Reshaping a minibinder against copper resistance protein C

A phenylalanine in a surface loop marks this site on copper resistance protein C from Enterobacterales. Near it lie strands bearing valine, histidine and lysine, and loops carrying acidic side chains. The complexes described here were modelled and the binding outcomes predicted from them, with nothing measured.

Target sequence: MNSNMSKRFIATALLMAGLAINQQAQAHAHLESASPANQSMVETSPKQLILSFSEGVEPAFSGVELKDGGSKTIATGEATVDPADKKKMIIPLSTPLAQGKYEVDWHAVAEDGHKTKGSYEFNVK

Starting minibinder, 63 residues: DSDEYEKVLEKLVEEYRRVKFKSKTLRKLVERLIKMMEIQRDEDDLEYFEEIFKKLLEKDEKQ

Computed backbone of the complex, before any changes:
């Protein structure tokens, strides 16, 4: 009776530990939030884009392509990460954005080397 | 194709060994890129990592 309960607990614990180990596999960086936020309207041109990911990213291998409403690429500064939070990628904007719609096409390389990509948009009043 | 990946990786390693880097920081970034490619071996990312490799070398040349 007690040995059967102990065997069930041991087997369950080993299964759960095995599942926990196996769930390390796909640590892909997903975009969780941004500033300006997806589909938002901002009153004035932002001085930077901030992309907050589910995982730390390598800024030297990550980045964005910023496009205006005519799909023209707009130059940005180099990607960096917040020194206090490697999940926050920071893209400086050296030139004020005119009124209009903007698309942010991003790509991120997590610290383990996996690459992800996506896009979002925002508007400047 | 893993054979194409290995051939490209070998080419980048050989180029890394030939380049006389001006920046220690840029040299270490290229080393890290190669190590990530050796571990990941994701053929979908091959062209992207080749492009990063070339951009890092160009940045070092402009030092």
């Amino acid at each position: 009776m007690n040995s059967n309960m102990s065997k069930r607990f041991i087997a369950t614990a080993l299964l759960m530990a095995g599942l926990a180990i196996n769930q390390q596999a796909q640590a892909h960086a997903h975009l969780e939030s941004a500033s300006p936020a997806n589909q938002s309207m901002v009153e004035t041109s932002p001085k930077q884009l901030i992309l907050s990911f589910s995982e730390g990213v390598e800024p030297a291998f990550s980045g964005v392509e910023l496009k205006d409403g005519g799909s023209k690429t707009i130059a940005t500064g180099e990607a960096t990460v917040d020194p206090a939070d490697k999940k926050k990628m920071i893209i400086p904007l050296s030139t004020p954005l005119a009124q209009g719609k903007y698309e942010v096409d991003w790509h991120a390389v997590a610290e383990d080397g996996h690459k992800t990509k996506g896009s979002y948009e925002f508007n400047v009043k | 194709d893993s054979d194409e990946y290995e051939k490209v990786l070998e080419k980048l390693v050989e180029e890394y060994r030939r380049v006389k880097f001006k920046s220690k920081t840029l040299r270490k970034l290229v080393e890290r890129l190669i190590k990530m490619m050796e571990i990941q071996r994701d053929e979908d990312d091959l062209e992207y990592f080749e492009e990063i490799f070339k951009k890092l070398l160009e940045k070092d040349e402009k030092q």

The binder met the target with its second and third helices. From helix 2, Leu29 rested on target Ala60, Arg32 paired with target Glu58, Leu33 and Met36 lay against target Phe61, and Gln40 hydrogen-bonded to target Asp112 and His114. From helix 3, Asp45 and Tyr48 touched target Lys115, Ile52 met target Phe61, and Lys59 paired with target Glu78. Each trial made replacements in the parent, meaning the best design up to that point, and was judged against it.

1. The Q40D/Y48W variant showed poorer predicted binding. In the parent, Gln40 hydrogen-bonded to the target's Asp112 backbone and His114, and Tyr48 to its Phe61 backbone and His107. Aspartate lacks glutamine's donor group and tryptophan has no hydroxyl, but the variant could not be placed reliably, so its contacts were unknown.

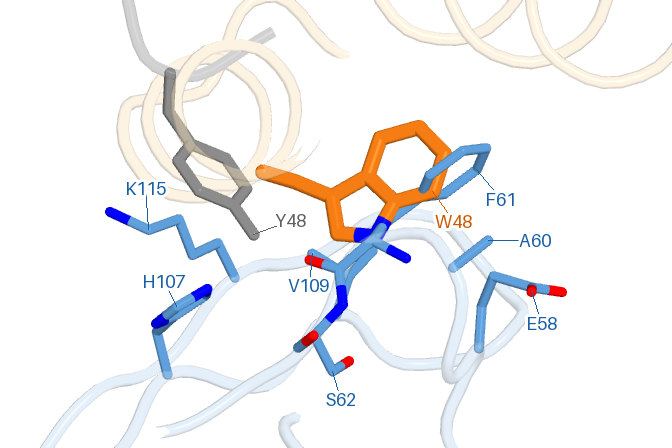
Y48W overlaid on the parent's pose near target Phe61, His107 and Lys115, with the old side chain gray, the new one orange and target residues blue. These views use one predicted model apiece and draw its polar contacts as dashes; the description keeps to bonds found in a majority of the models.

2. Our model estimated that M36S/Y48N diminished binding. Binder Met36 had covered target Phe61 and Gly113, while Tyr48 had leaned on target His107 and Lys115. No dependable pose emerged, though short polar side chains would presumably have left much of that surface uncovered.

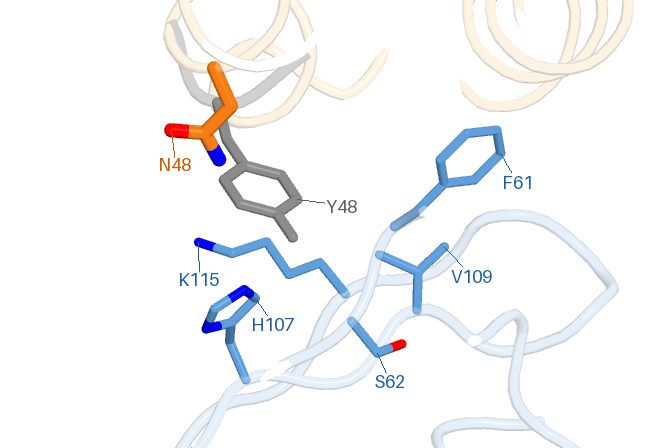
Y48N laid onto the parent's pose, beside target Phe61, His107, Val109 and Lys115.

3. The M36A/I52V variant was predicted to leave the binder less able to bind the target. Both original side chains touched target Phe61, from different helices. The replacements stayed nonpolar but were shorter, which may have loosened the packing around the ring; the variant's position was too uncertain to tell.

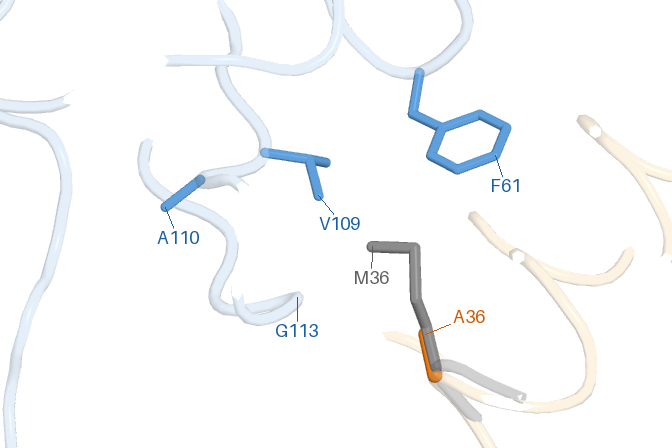
M36A superimposed on the parent's pose, with target Phe61, Val109 and Gly113.

4. With R32N/D45Y on the binder, computed affinity decreased relative to the parent. Neutral asparagine could not reproduce the salt bridge from Arg32 to target Glu58, and tyrosine removed a negative charge beside target Lys115. Poorer charge matching was a plausible cause, although there was no trustworthy complex to check.

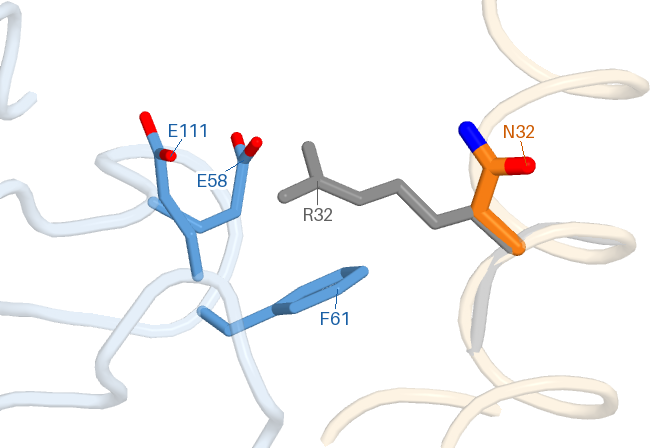
R32N overlaid on the parent's pose, near target Glu58, Phe61 and Glu111.

5. Applied to this binder, Q40E/F49K was predicted to be detrimental to binding. Glutamate put an acid where Gln40 had bonded to the backbone of target Asp112, and lysine put a charge where Phe49, on helix 3, had grazed target Val109 and Gly113. Either charge might have been unwelcome, but the binding mode was unresolved.

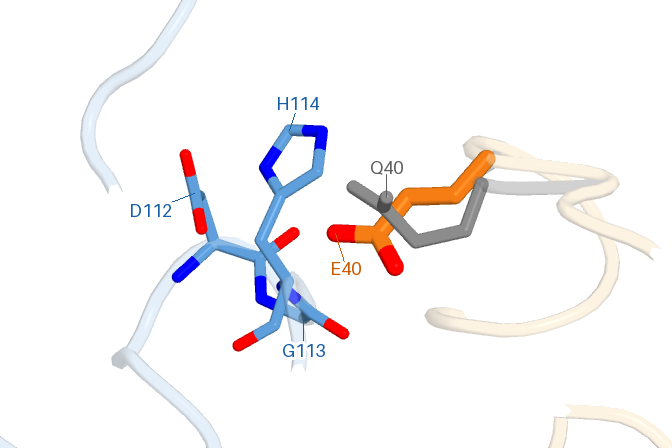
Q40E laid onto the parent's pose, with target Asp112, Gly113 and His114.

6. The Y48Q/F49S variant showed weaker binding in the model. It removed neighbouring rings from helix 3, one seated on target His107 and Lys115 and the other just brushing target Val109. The variant found no convincing placement, perhaps because the polar replacements offered these strands too little surface.

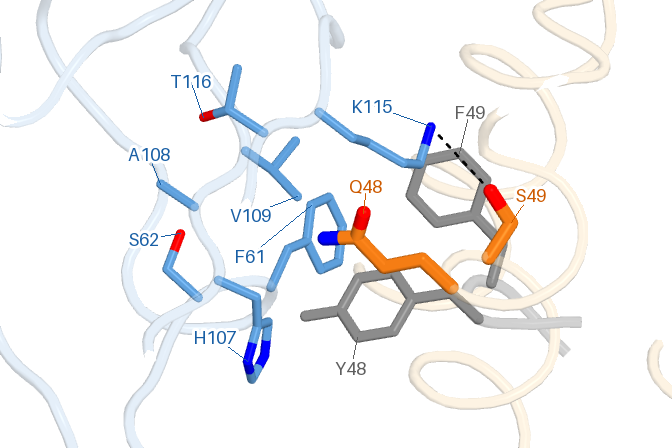
Y48Q/F49S with target Phe61, His107, Val109 and Lys115.

7. Our model estimated that Q40F/I52A reduced binding. Phenylalanine could not supply Gln40's hydrogen bonds to target Asp112 and His114, and alanine had little of the bulk that Ile52 set against target Phe61. With the two changed together and the pose uncertain, neither could be singled out.

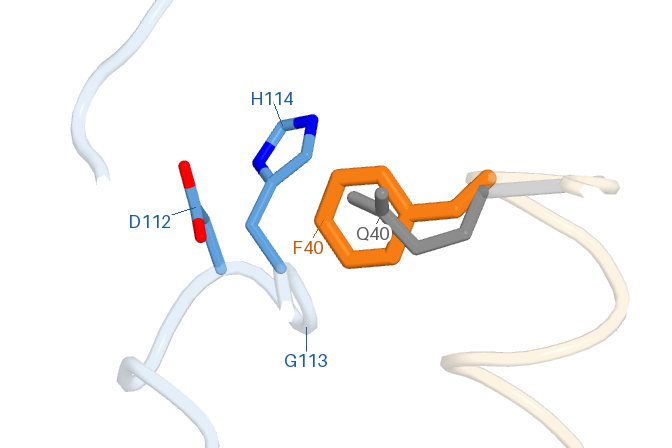
Q40F superimposed on the parent's pose, beside target Asp112, Gly113 and His114.

8. The Y48F/I52Q variant was predicted to leave the binder far better able to bind the target. Phe48 gave up the tyrosine's hydrogen bonds and nestled against target Phe61 and Val109 as well as His107 and Lys115. Gln52 kept contact with target Phe61, and binder Leu56 now reached it too, although Gln40 lost its hydrogen bonds. Closer nonpolar packing apparently outweighed the polar losses, and this variant became the parent.

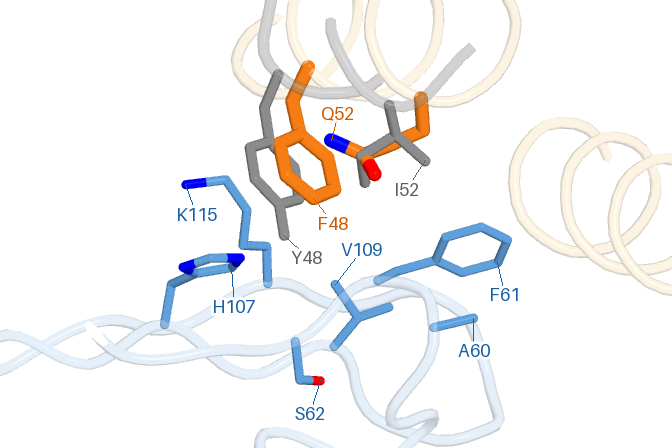
Y48F/I52Q among target Phe61, His107, Val109 and Lys115.

9. With L33M/F49Y on the binder, predicted affinity fell below the parent's. Met33 touched target Phe61 as leucine had, and Tyr49 turned a glancing contact with target Gly113 into a hydrogen bond to its backbone. These contacts did not explain the decline.

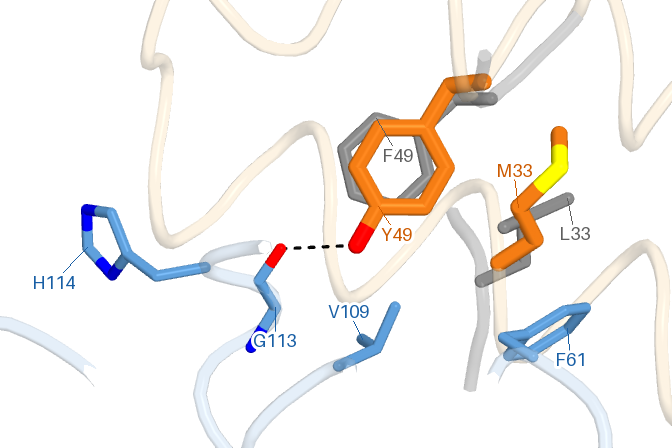
L33M/F49Y beside target Phe61, Val109 and Gly113.

10. Applied to the parent, R32M/F48Y was predicted to be strongly detrimental. Methionine could make neither Arg32's salt bridge to target Glu58 nor its hydrogen bond to the target Glu111 backbone. Tyrosine restored a hydroxyl where Phe48 had settled against target Phe61 and Val109. The result fitted a preference for the plain ring, but no reliable pose was found, and the lost charge could equally have been responsible.

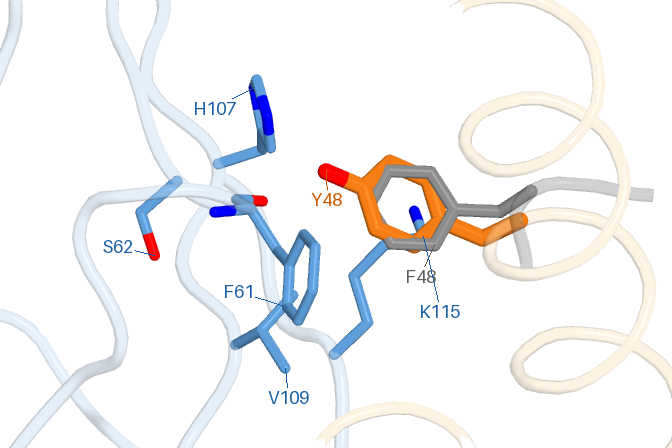
F48Y overlaid on the parent's pose, with target Phe61, His107, Val109 and Lys115.

11. The R32K/I39K variant showed better predicted binding. Lys32 kept the salt bridge to target Glu58 and exchanged the backbone hydrogen bond at target Glu111 for a salt bridge. Farther along helix 2, Lys39 lay against target Asp112, which isoleucine had scarcely reached. Flexible positive side chains probably suited these acidic loops, and both lysines were carried forward.

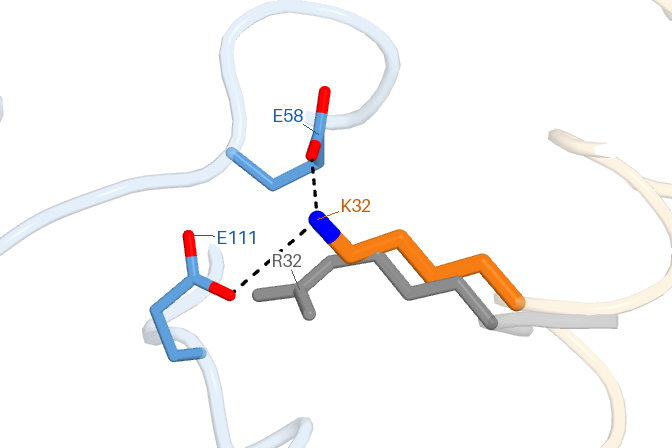
R32K with target Glu58 and Glu111.

12. Our model estimated that F48V/L56K sharply diminished binding. Valine was probably too short to span target Phe61, His107, Val109 and Lys115 as Phe48 had, while lysine brought a charge to where Leu56 met target Phe61. The complex was poorly defined, so the cost of each remained unknown.

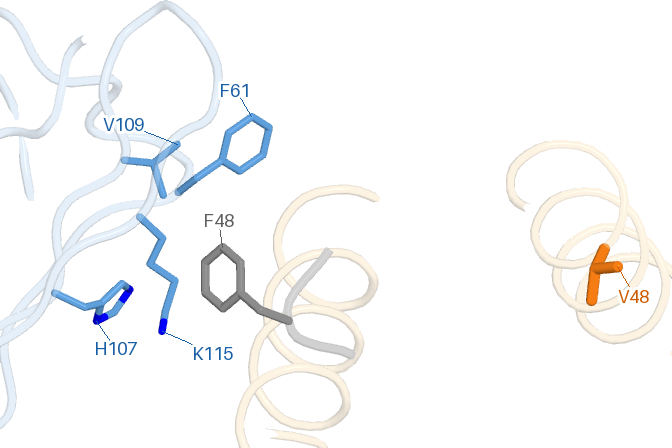
F48V laid onto the parent's pose, near target Phe61, His107, Val109 and Lys115.

13. The K32W/M36I variant was expected to leave the binder less able to bind. Met36 had by now stretched across target Glu58, Phe61, Val109, Glu111 and Gly113, whereas Ile36 reached only Gly113. Trp32 took over that surface, and binder Leu29 gained contact with target Phe61, but the lysine's salt bridges were gone. The new packing seemingly did not repay those losses.

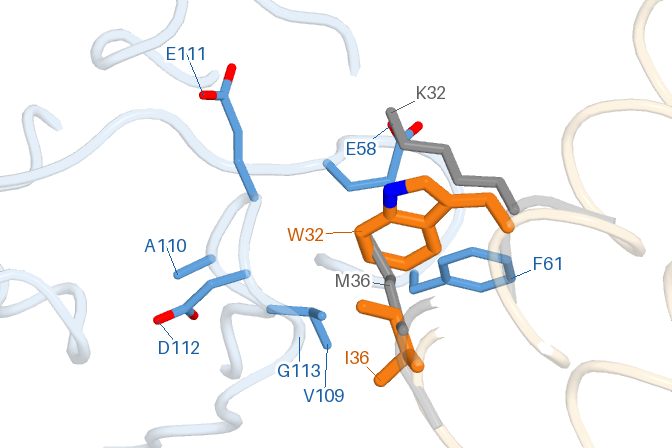
K32W/M36I with target Glu58, Phe61, Val109, Glu111 and Gly113.

14. With M36L/Q52V on the binder, computed affinity dropped far below the parent's. Leu36 held on to target Phe61 and Gly113 but lost Glu58, Val109 and Glu111. Val52 still touched target Phe61, while binder Leu56 no longer did. The shorter, branched replacements may have worsened the fit of both helices.

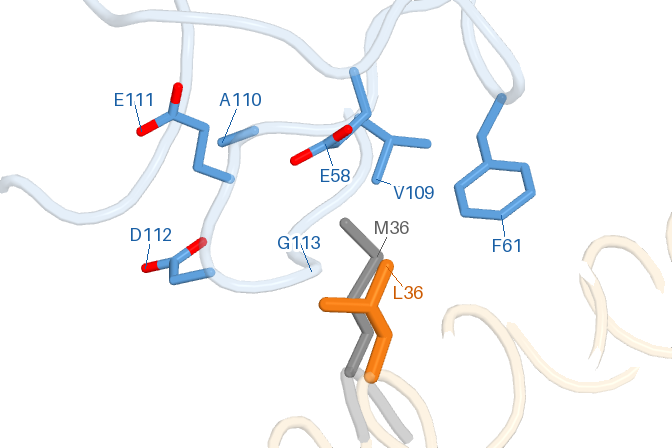
M36L near target Glu58, Phe61, Val109, Glu111 and Gly113.

15. Applied to this binder, M36Y/F49W was predicted to be highly beneficial. Compared with methionine, Tyr36 let go of target Glu58 but kept Phe61, Val109, Glu111 and Gly113, added Asp112, and hydrogen-bonded to the Glu111 backbone. Trp49 pressed against target Phe61 and Val109, where Phe49 had only skimmed Gly113. Together the larger rings appeared to fill the interface more completely, and the variant became the parent.

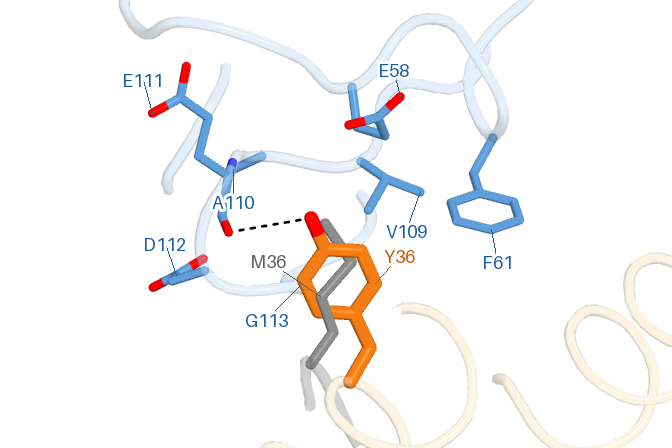
M36Y beside target Phe61, Val109, Glu111, Asp112 and Gly113.

16. The Y36S/F48Q variant showed much poorer modelled binding. Both parent rings had touched target Phe61 and Val109, with Tyr36 extending to the acidic loop and Phe48 along the strands. Smaller polar groups presumably hollowed out this core, although no credible pose was available to show it.

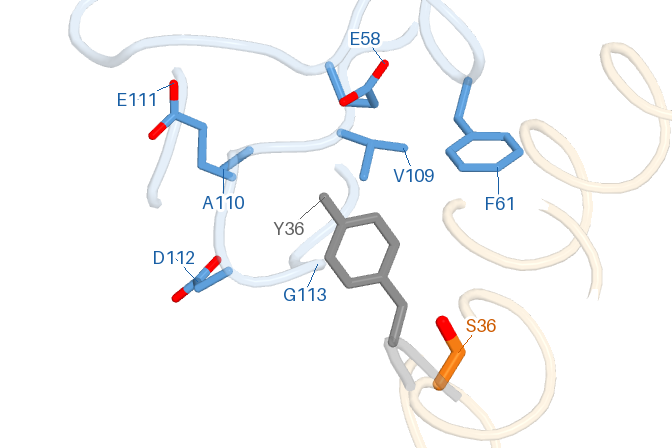
Y36S superimposed on the parent's pose, with target Phe61, Val109, Glu111 and Asp112.

17. Our model estimated that F48A/Q52R greatly weakened binding. Alanine removed the ring lying across target Phe61, His107, Val109 and Lys115, and arginine put a long charged group where Gln52 met target Phe61. The docking was again uncertain, as in every trial that replaced Phe48.

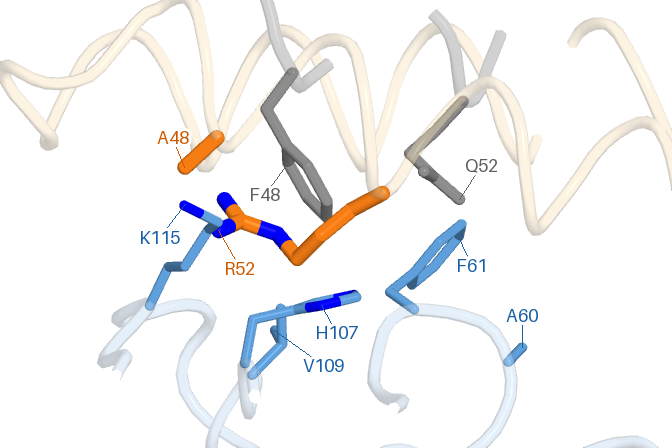
F48A/Q52R overlaid on the parent's pose, near target Phe61, His107, Val109 and Lys115.

18. The Y36F/Q40L variant was predicted to leave the binder about as able to bind as before. Phe36 lost the hydrogen bond to target Glu111 and the contact with Val109, but kept the other packing and gained Glu58. Leu40 stayed against target Gly113 and His114 without the hydrogen bonds that Gln40 had regained in this parent. This suggested that packing mattered more here than those bonds. The parent was retained.

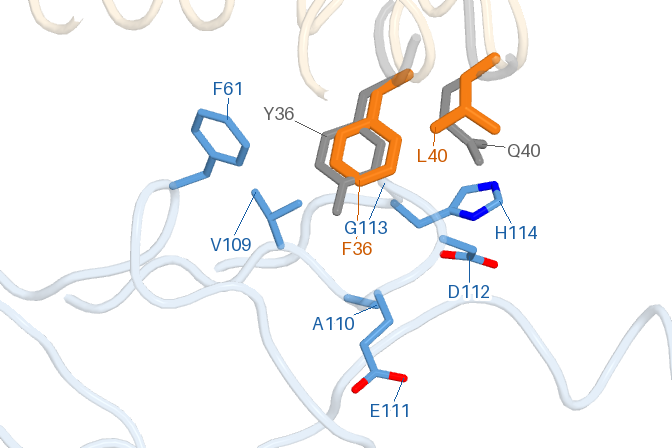
Y36F/Q40L with target Phe61, Glu111, Asp112, Gly113 and His114.

19. With L29F/L33M on the binder, predicted affinity decreased relative to the parent. Phe29 rested on target Ala60 and Met33 on target Phe61, just as the leucines had, so the contacts offered no explanation. L33M had also featured in the decline of trial 9, but was never tested alone.

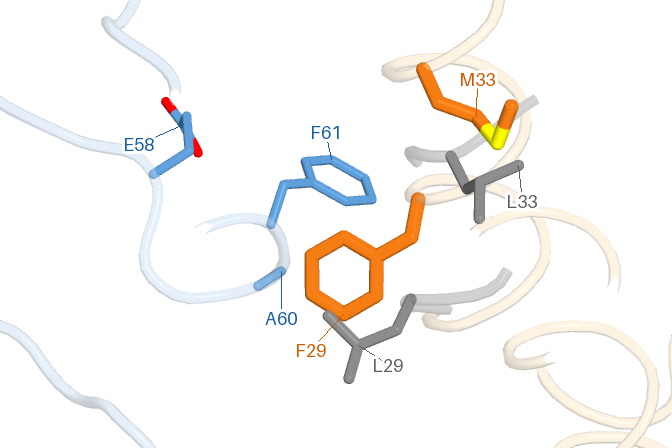
L29F/L33M beside target Glu58, Ala60 and Phe61.

The best design overall came from trial 15. It carried R32K/M36Y/I39K/Y48F/F49W/I52Q, had a confidently modelled interface, and was predicted to bind far better than the starting design.

Final sequence: DSDEYEKVLEKLVEEYRRVKFKSKTLRKLVEKLIKYMEKQRDEDDLEFWEEQFKKLLEKDEKQ

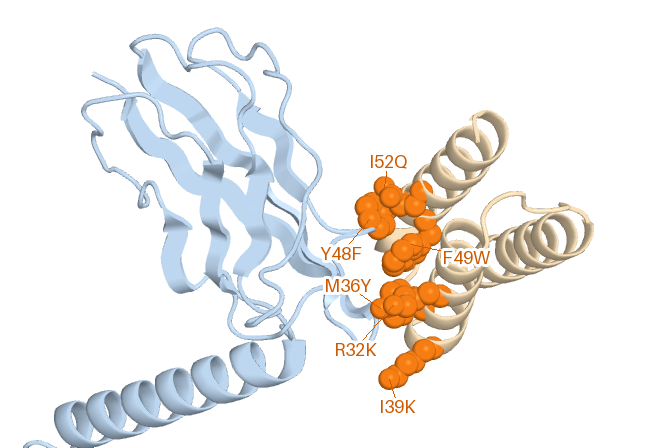
The whole final complex, with the target pale blue, the binder pale orange and side chains that differ from the start as orange spheres.

The predictions favored a binder that surrounded target Phe61 and covered Val109 with aromatic side chains: phenylalanine at binder position 48, tryptophan at 49 and tyrosine at 36, where phenylalanine served about as well when paired with Leu40. Binder Leu33, Gln52 and Leu56 completed the enclosure, with Leu29 on target Ala60 and position 40 against target Gly113 and His114. Around that core, the favored design matched charges, setting Lys32 against target Glu58, Lys59 against target Glu78 and Asp45 against target Lys115. Binder Lys39 was less clearly involved, as its contact with target Asp112 did not persist in the final interface.

Because replacements always came in pairs, these preferences for individual positions remained inferences. The predictions disfavored variants with small or branched aliphatic side chains at binder position 36, a replacement for Phe48, or no positive charge at 32, and an added hydrogen bond was no assurance of improvement. Above all, they favored close aromatic packing around target Phe61, bordered by complementary charges.